Student: Here are the two chains I want to understand, starting with the target, an EthD domain-containing protein from bacteria.
Target: MHTLMVLYGQPTDPEAFRRYYTDTHLPIAQALPGAKNLRYTLNLQGPEGAAPFIAKFEADFDSAEAMGAALASPEGEAAKADTANFATGGLEILHYAS
The binder is a nanobody.
Starting design: QVQLVETGGGLVQPGGSLKLSCAASGSTSSIFLMGWYRQAPGKQRELVATMNKDGNTISEDSVKGRFTISRDNAKNTVYLQMNSLKPEDTAVYYCNAYLRGKGIEQYWGQGTQVTVSS

Predicted starting complex, target first:
């Protein structure tokens, strides 16, 4: 198993971020080929309340190769391109063996 | 050209259960994602749960463990089993479908009212 993780920085308008994410971006991400166990939260918190990130997305793949193929697919390119429409606080794309 | 028809809403006491159904008809072969959103009066619509064509699901944290999305592929129907209902679950529940065409197209049902009140 290999896990893709995306962390989203605090946006300029958190409510607009949350609305766009669930209405538009999540459906695009759910089209990723080979992705399993898709999960997210829009309300990340730090140890004292505030956090540098608002949201997290994770998905599992059978292998790092499968993850790479998904990200290089038309669906993966569409998901990457769509982040410009809502991710005003930027994002970090991470992955790990799971 | 997809039509979505929700059924199963109603009035229920706190702690009760309801099962919503959404039947899709028309050009359903391009649907890659179906699910449920809800909107309480004066609030923005929020995601409840979605399921893609492979059966992978996403659900909002506040409903995890209480609501279960399922489907019957032969009937082009998705279901939302809602257990342990709370007053804050009161909303209009909308079925929605996402189709892949030239871009991503969304279709919405007319909604079914769920009211949780003693």
């Amino acid at each position: 198993m290999h896990t893709l993780m995306v962390l989203y920085g605090q946006p300029t308008d958190p409510e607009a971020f949350r609305r766009y994410y669930t209405d538009t971006h999540l459906p695009i991400a759910q089209a990723l080929p080979g992705a399993k166990n898709l999960r997210y939260t829009l309300n990340l918190q730090g140890p004292e309340g505030a956090a540098p990130f608002i949201a997290k997305f994770e998905a599992d793949f059978d292998s790092a190769e499968a993850m790479g193929a998904a990200l290089a697919s038309p669906e993966g390119e569409a998901a990457k391109a769509d982040t410009a429409n809502f991710a005003t606080g930027g994002l970090e794309i991470l992955h790990y063996a799971s | 050209q997809v039509q979505l028809v929700e059924t199963g809403g109603g009035l229920v006491q706190p702690g009760g259960s309801l099962k919503l159904s959404c039947a899709a008809s028309g050009s359903t072969s391009s649907i890659f994602l179906m699910g449920w959103y809800r909107q309480a009066p004066g609030k923005q619509r929020e995601l409840v749960a979605t399921m893609n064509k492979d059966g992978n699901t996403i659900s909002e944290d506040s409903v995890k463990g209480r609501f279960t999305i399922s489907r019957d592929n032969a009937k082009n129907t998705v279901y939302l089993q809602m257990n342990s209902l709370k007053p804050e679950d009161t909303a209009v529940y909308y079925c929605n479908a996402y189709l892949r065409g030239k871009g991503i197209e969304q279709y919405w049902g007319q909604g079914t009212q769920v009211t949780v009140s003693s």
Where do they meet?

Tutor: On the target, the site combines helical residues, chiefly Thr22, Asp23, Leu26, Pro27, Ile28, Gln30 and Ala31, with the strand residues Leu38, Arg39 and Tyr40. The binder covers it with all three CDR loops and part of its framework, where Arg45 forms a salt bridge with the target's Asp23. Binder numbers simply count along the chain. Every structure and outcome we discuss is a computer prediction; none has been measured in a lab.

Student: Take Asn52→Tyr plus Arg100→Tyr plus Ile104→Leu. In the starting design, Asn52 in CDR2 hydrogen-bonds to the backbone of the target's Gln30, while in CDR3 Arg100 lies against Glu75 and Ile104 against Ile28. Is the binder predicted to improve with these swaps?

Tutor: It appears not; predicted binding worsens greatly. The model finds no reliable placement for this variant, so there are no new contacts to read. Tyr is much bulkier than Asn and may not fit at 52, but with three swaps made together, none can be singled out. The starting design stays the best so far.

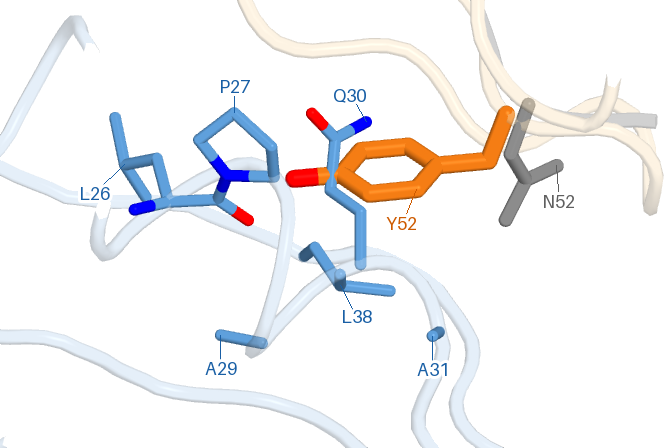
Asn52→Tyr laid onto the earlier design's pose, with the old side chain in gray, the new one in orange and target residues, including Gln30 and Ala31, in blue. Dashes in these pictures mark polar contacts in a single prediction; a bond that most other predictions lack is treated as absent in the text.

Student: Next, Ile58→Pro plus Ser59→Gly plus Arg100→Leu. Ile58, in CDR2, sits among the target's Leu26, Gln30, Leu38 and Tyr40; its neighbour Ser59 only grazes Tyr40; Arg100 still lies against Glu75. Does this variant bind the target better, by prediction?

Tutor: No, far worse. Again the predicted complex is too uncertain to interpret. Pro is rigid and Gly flexible, so together they may disturb the CDR2 backbone, though the blame can't be divided among the three swaps. None is kept.

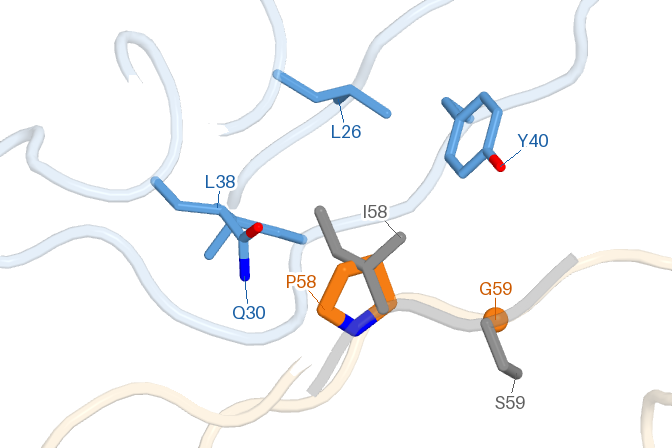
Ile58→Pro and Ser59→Gly laid onto the earlier design's pose, near the target's Leu26, Gln30, Leu38 and Tyr40.

Student: Now Ile104→Tyr alone, in CDR3, where Ile104 rests on the target's Ile28. What is the predicted effect on binding?

Tutor: Improvement. Tyr104 still rests on Ile28, and elsewhere the binder's Glu60 gains a hydrogen bond to the target's Tyr40. Perhaps the larger aromatic side chain covers the nonpolar Ile28 more fully. Tyr104 is carried forward in the best design so far.

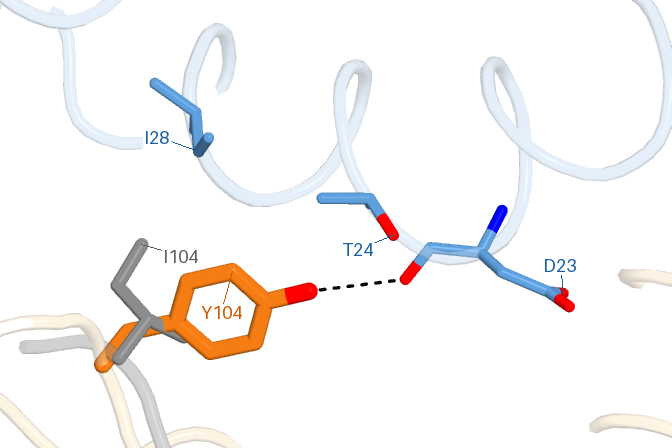
Ile104→Tyr beside the target's Asp23, Thr24 and Ile28.

Student: Back to CDR2 with Ile58→Thr. Ile58 still sits among Leu26, Gln30, Leu38 and Tyr40. Is the swap likely to hurt the interaction with the target?

Tutor: Yes, the prediction is a large loss, and the model no longer places the binder with any confidence. Thr is smaller and more polar than Ile, which probably suits this largely greasy patch poorly. Ile58 stays.

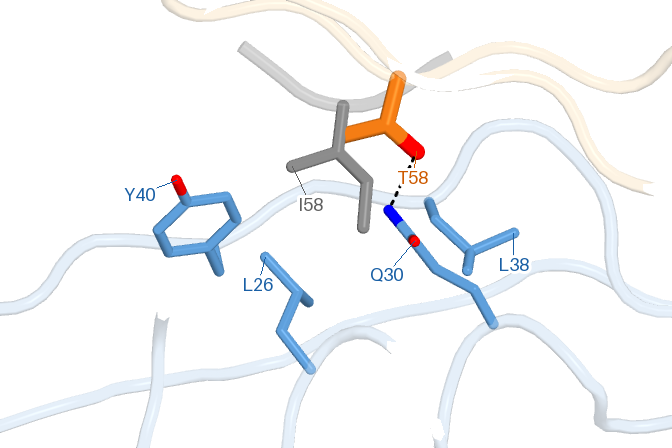
Ile58→Thr near the target's Leu26, Gln30, Leu38 and Tyr40.

Student: What about the residue just before it, Thr57→Ile? Thr57 has only a glancing contact with the target's Leu38. Is the binder predicted to improve?

Tutor: It appears not; nothing much changes. Ile57 has slight contact with Gln30 and Leu38, so the extra nonpolar bulk seems to find little to press against. Thr57 stays.

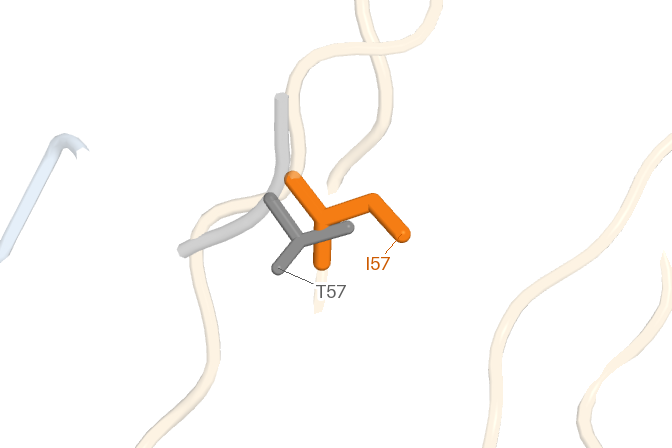
Thr57→Ile, with no target residue close enough to be drawn.

Student: Then Leu33→Glu plus Thr50→Pro plus Tyr104→Leu. Leu33, in CDR1, rests on the target's Pro27 and Gln30; Thr50, in CDR2, hydrogen-bonds to Gln30; Tyr104 covers Ile28. Does this variant bind better, by prediction?

Tutor: No, far worse, with no dependable pose. Glu puts a charge where Leu33 met Pro27, and Pro lacks the hydroxyl that Thr50 offers Gln30. Either could matter, but the variant doesn't separate them, or clear Leu104. All three swaps are dropped.

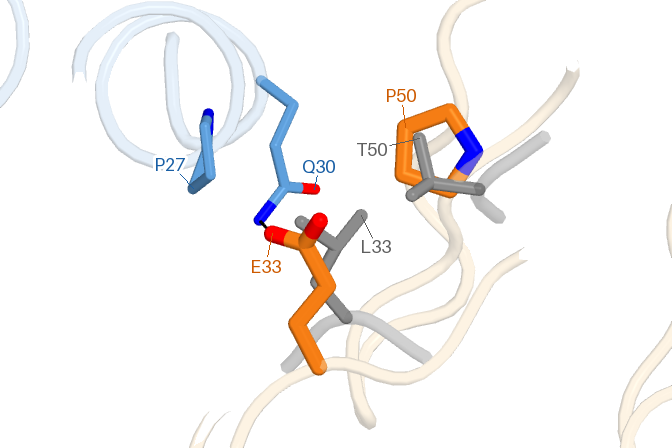
Leu33→Glu and Thr50→Pro near the target's Pro27 and Gln30.

Student: Try Tyr104→Pro by itself, replacing the ring that rests on Ile28. The predicted effect?

Tutor: Decline, and a steep one. The model can't settle on how this variant would sit. Pro is smaller, has no aromatic ring and stiffens the chain, any of which might be the problem. Tyr104 stays.

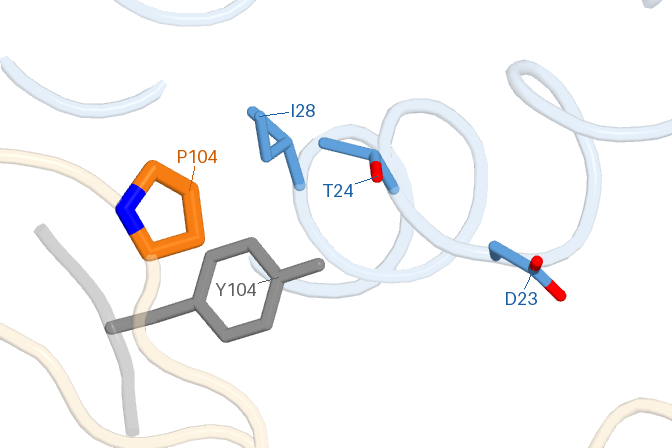
Tyr104→Pro near the target's Asp23, Thr24 and Ile28.

Student: In CDR1, Phe32 lies against the target's Ala31. Is Phe32→Lys likely to hurt the interaction?

Tutor: Yes, it is predicted to be worse, though here the complex can still be modelled. Lys32 holds no steady contact with the target, and the binder's Gln44 comes away from Arg19. The backbones of Thr50 and Asn56 gain hydrogen bonds to Gln30, evidently without making up the difference. A charged, flexible chain is probably a poor match for small, nonpolar Ala31. Phe32 stays.

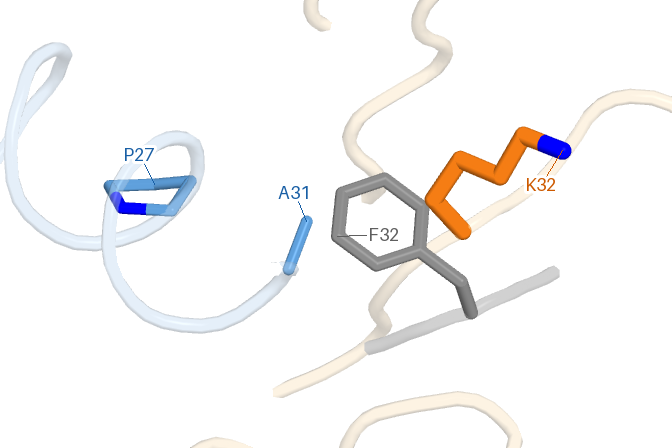
Phe32→Lys near the target's Pro27 and Ala31.

Student: Position 58 again, this time Ile58→Asn, with the same four target neighbours at stake. Is the binder predicted to improve?

Tutor: It appears not; binding is predicted to worsen greatly, and the pose is lost. Like Thr, Asn is polar, and it likely gives up the nonpolar contact that Ile makes with Leu26 and Leu38. Ile58 stays.

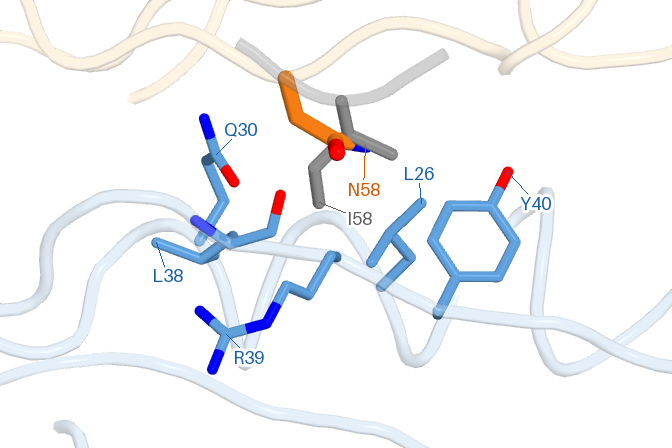
Ile58→Asn near the target's Leu26, Gln30, Leu38, Arg39 and Tyr40.

Student: Consider Asn52→Lys plus Ser59→Gly. Asn52 hydrogen-bonds to the backbone of Gln30, and Ser59 just grazes Tyr40. Does the pair bind better, by prediction?

Tutor: No, far worse, and without a trustworthy pose. Lys is longer than Asn and charged, so it may not fit beside Gln30, but Gly59 came with it and could share the blame. Neither is kept.

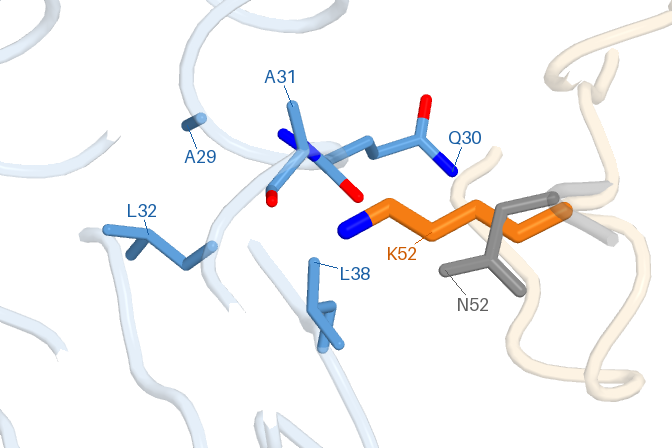
Asn52→Lys laid onto the earlier design's pose, near target residues including Gln30, Ala31 and Leu38.

Student: Thr50→Tyr, then, where Thr50 hydrogen-bonds to the target's Gln30. A verdict on the predicted effect?

Tutor: Decline, again a large one. No placement is convincing. Tyr also carries a hydroxyl, but it is far bigger than Thr, so size is the likelier trouble. Thr50 stays.

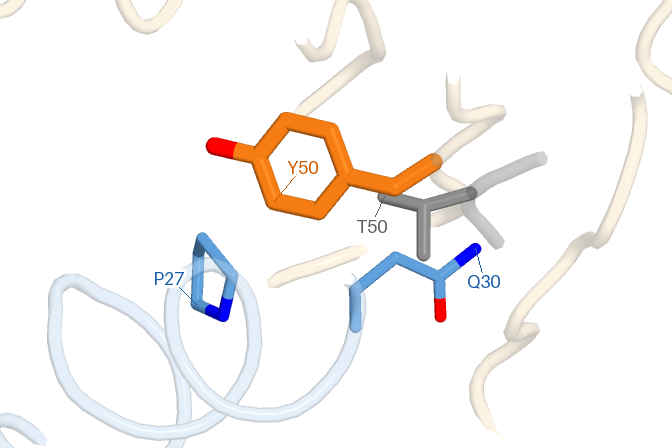
Thr50→Tyr near the target's Pro27 and Gln30.

Student: Leu33→Asn changes only the CDR1 residue resting on Pro27 and Gln30. Is it likely to hurt the interaction?

Tutor: Yes, severely, according to the prediction, which gives no clear pose. Asn is close to Leu in size but polar, so the loss probably reflects a need for a nonpolar side chain against Pro27. Leu33 stays.

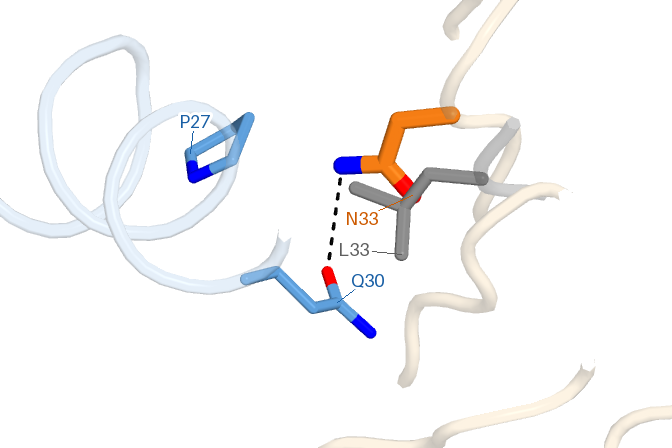
Leu33→Asn near the target's Pro27 and Gln30.

Student: Late in CDR3, Gln106 just grazes the target's Asp23. Is the binder predicted to improve with Gln106→His?

Tutor: It appears not; binding is predicted to stay about the same. His106 does hydrogen-bond to the backbone of Asp23 and lies against it, and Arg100 settles on Glu75. But Tyr98 loses its own hydrogen bond to Asp23's backbone, and Glu60 loses the one to Tyr40. Gains and losses may roughly cancel. Gln106 stays.

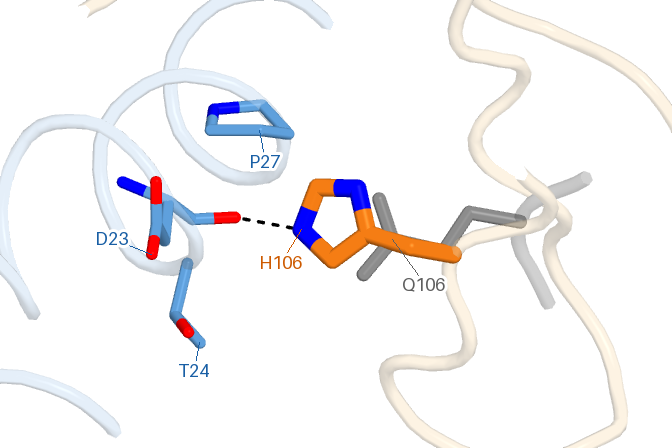
Gln106→His near the target's Asp23, Thr24 and Pro27.

Student: Once more at 58, with Ile58→Leu against Leu26, Gln30, Leu38 and Tyr40. Does it bind better, by prediction?

Tutor: Yes, better. Leu58 keeps all four neighbours and adds Arg39, although Glu60 loses its hydrogen bond to Tyr40. Leu is as nonpolar as Ile but shaped differently, which may suit this pocket. Leu58 joins Tyr104 in the best design so far.

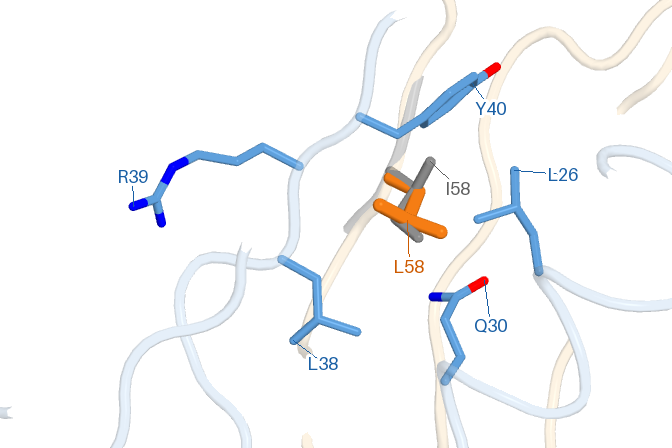
Ile58→Leu near the target's Leu26, Gln30, Leu38, Arg39 and Tyr40.

Student: Now Asn52→Thr plus Tyr98→Phe. Asn52 hydrogen-bonds to Gln30's backbone; Tyr98, in CDR3, does the same to Asp23's backbone and also rests on Pro27. The predicted effect?

Tutor: Improvement. Both side-chain hydrogen bonds go, yet Thr52 rests on Gln30, and Phe98 touches Thr24, Pro27 and Ile28. The backbones of Thr50 and Asn56 also bond to Gln30, while Leu58 leaves Arg39. Wider nonpolar contact from Phe98 may help, but the pair was made together, so the credit is shared. Both swaps are kept.

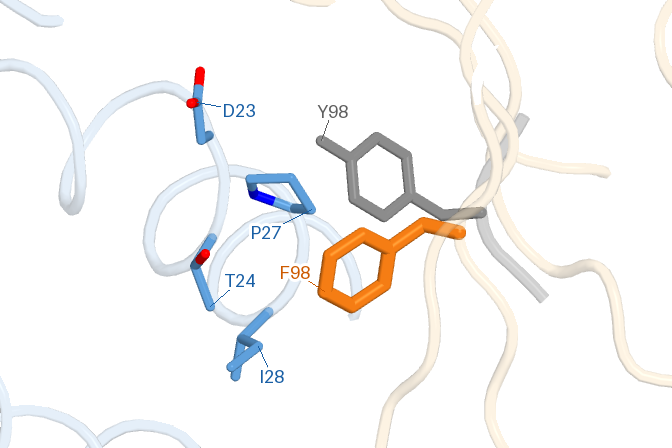
Tyr98→Phe near the target's Asp23, Thr24, Pro27 and Ile28.

Student: Next, Asn56→Thr plus Arg100→Leu plus Gln106→Asn. Asn56, in CDR2, bonds to Gln30 through its backbone and to Ala35's backbone through its side chain; Arg100 has a salt bridge with Glu75; Gln106 grazes Asp23 and Thr24. Is this likely to hurt the interaction?

Tutor: No, it should actually help, and by a large margin. Thr56 keeps only the backbone bond to Gln30, and Leu100 merely brushes Ile28 and Ala31. Asn106, however, hydrogen-bonds to Asp23's backbone. Elsewhere, Phe32 reaches Gln30, and Gln44 trades Arg19 for Glu15. The contacts don't clearly explain so large a gain, and no single swap can claim it. All three are carried forward.

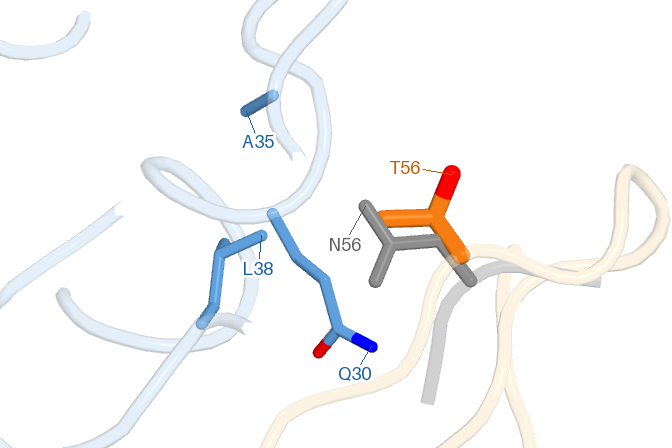
Asn56→Thr near the target's Gln30, Ala35 and Leu38.

Student: Then Leu100→Val plus Tyr104→Asn. Leu100 brushes Ile28 and Ala31, while Tyr104 rests on Thr24 and Ile28. Is the binder predicted to improve?

Tutor: It appears not; nothing much changes. Val100 has no lasting contact and Asn104 only skims Ile28, yet the prediction holds level. The lost contacts would suggest a decline, so they don't explain this result. Leu100 and Tyr104 stay.

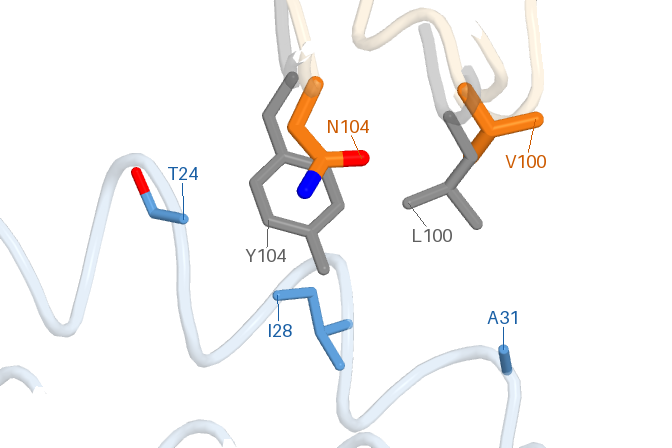
Leu100→Val and Tyr104→Asn near the target's Thr24, Ile28 and Ala31.

Student: And Thr50→Val? Thr50 now bonds to Gln30 through both its backbone and its side chain. Does the swap bind better, by prediction?

Tutor: No, far worse. The binder is modelled in a different pose, with Val50 only skimming the target's Glu65. Val is close to Thr in size but has no hydroxyl, so losing that hydrogen bond is a likely cause. Thr50 stays.

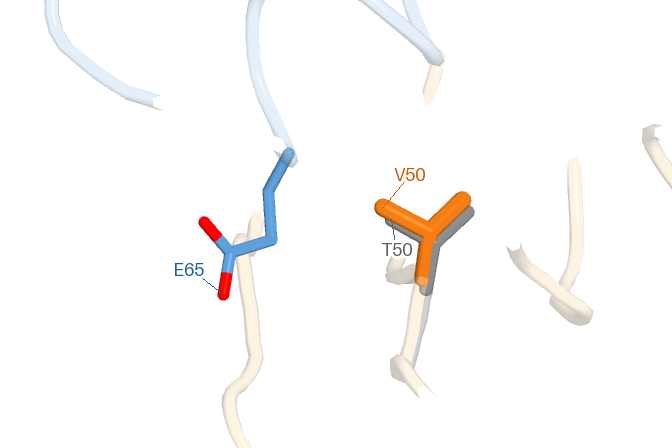
Thr50→Val, with the old binder laid onto the new pose, near the target's Glu65.

Student: So which design comes out on top?

Tutor: The one carrying Thr52, Thr56, Leu58, Phe98, Leu100, Tyr104 and Asn106, predicted to be far better than the start.
Final design: QVQLVETGGGLVQPGGSLKLSCAASGSTSSIFLMGWYRQAPGKQRELVATMTKDGTTLSEDSVKGRFTISRDNAKNTVYLQMNSLKPEDTAVYYCNAFLLGKGYENYWGQGTQVTVSS

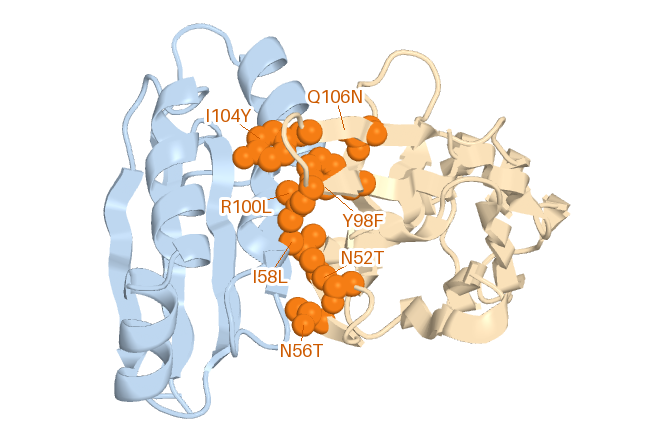
The whole final complex, with the target in pale blue, the binder in pale orange and the side chains that differ from the start as orange spheres.

Student: What does this target want from a binder?

Tutor: The predictions favor a nonpolar core with a few well-placed polar contacts. At 58, facing Leu26 and Leu38, use Leu, with Ile second; Thr and Asn fail there, and Pro fails in company. At 33, keep Leu against Pro27 and avoid polar Asn; Glu also fails, though alongside other swaps. At 32, an aromatic Phe is favored over Lys.

Thr50 looks the least replaceable: it is small and has a hydroxyl for Gln30, and neither bulky Tyr nor hydroxyl-free Val stands in for it. At 52, Thr appears in a winning pair, while Tyr and Lys appear only in failing combinations, so a modest side chain seems the safer choice.

In CDR3, Phe98 and Asn106 belong to winning combinations but are untested alone. Tyr104 helps early on and Pro there is harmful, yet Asn is tolerated later, alongside Val100, so the need for an aromatic ring may depend on the rest of the design. Arg100's salt bridge with Glu75 seems dispensable, since the best design lacks it. Position 57 accepts Ile without benefit. In the framework, Arg45 keeps its salt bridge with Asp23 from start to finish, a good reason to leave it alone, though no swap tests it.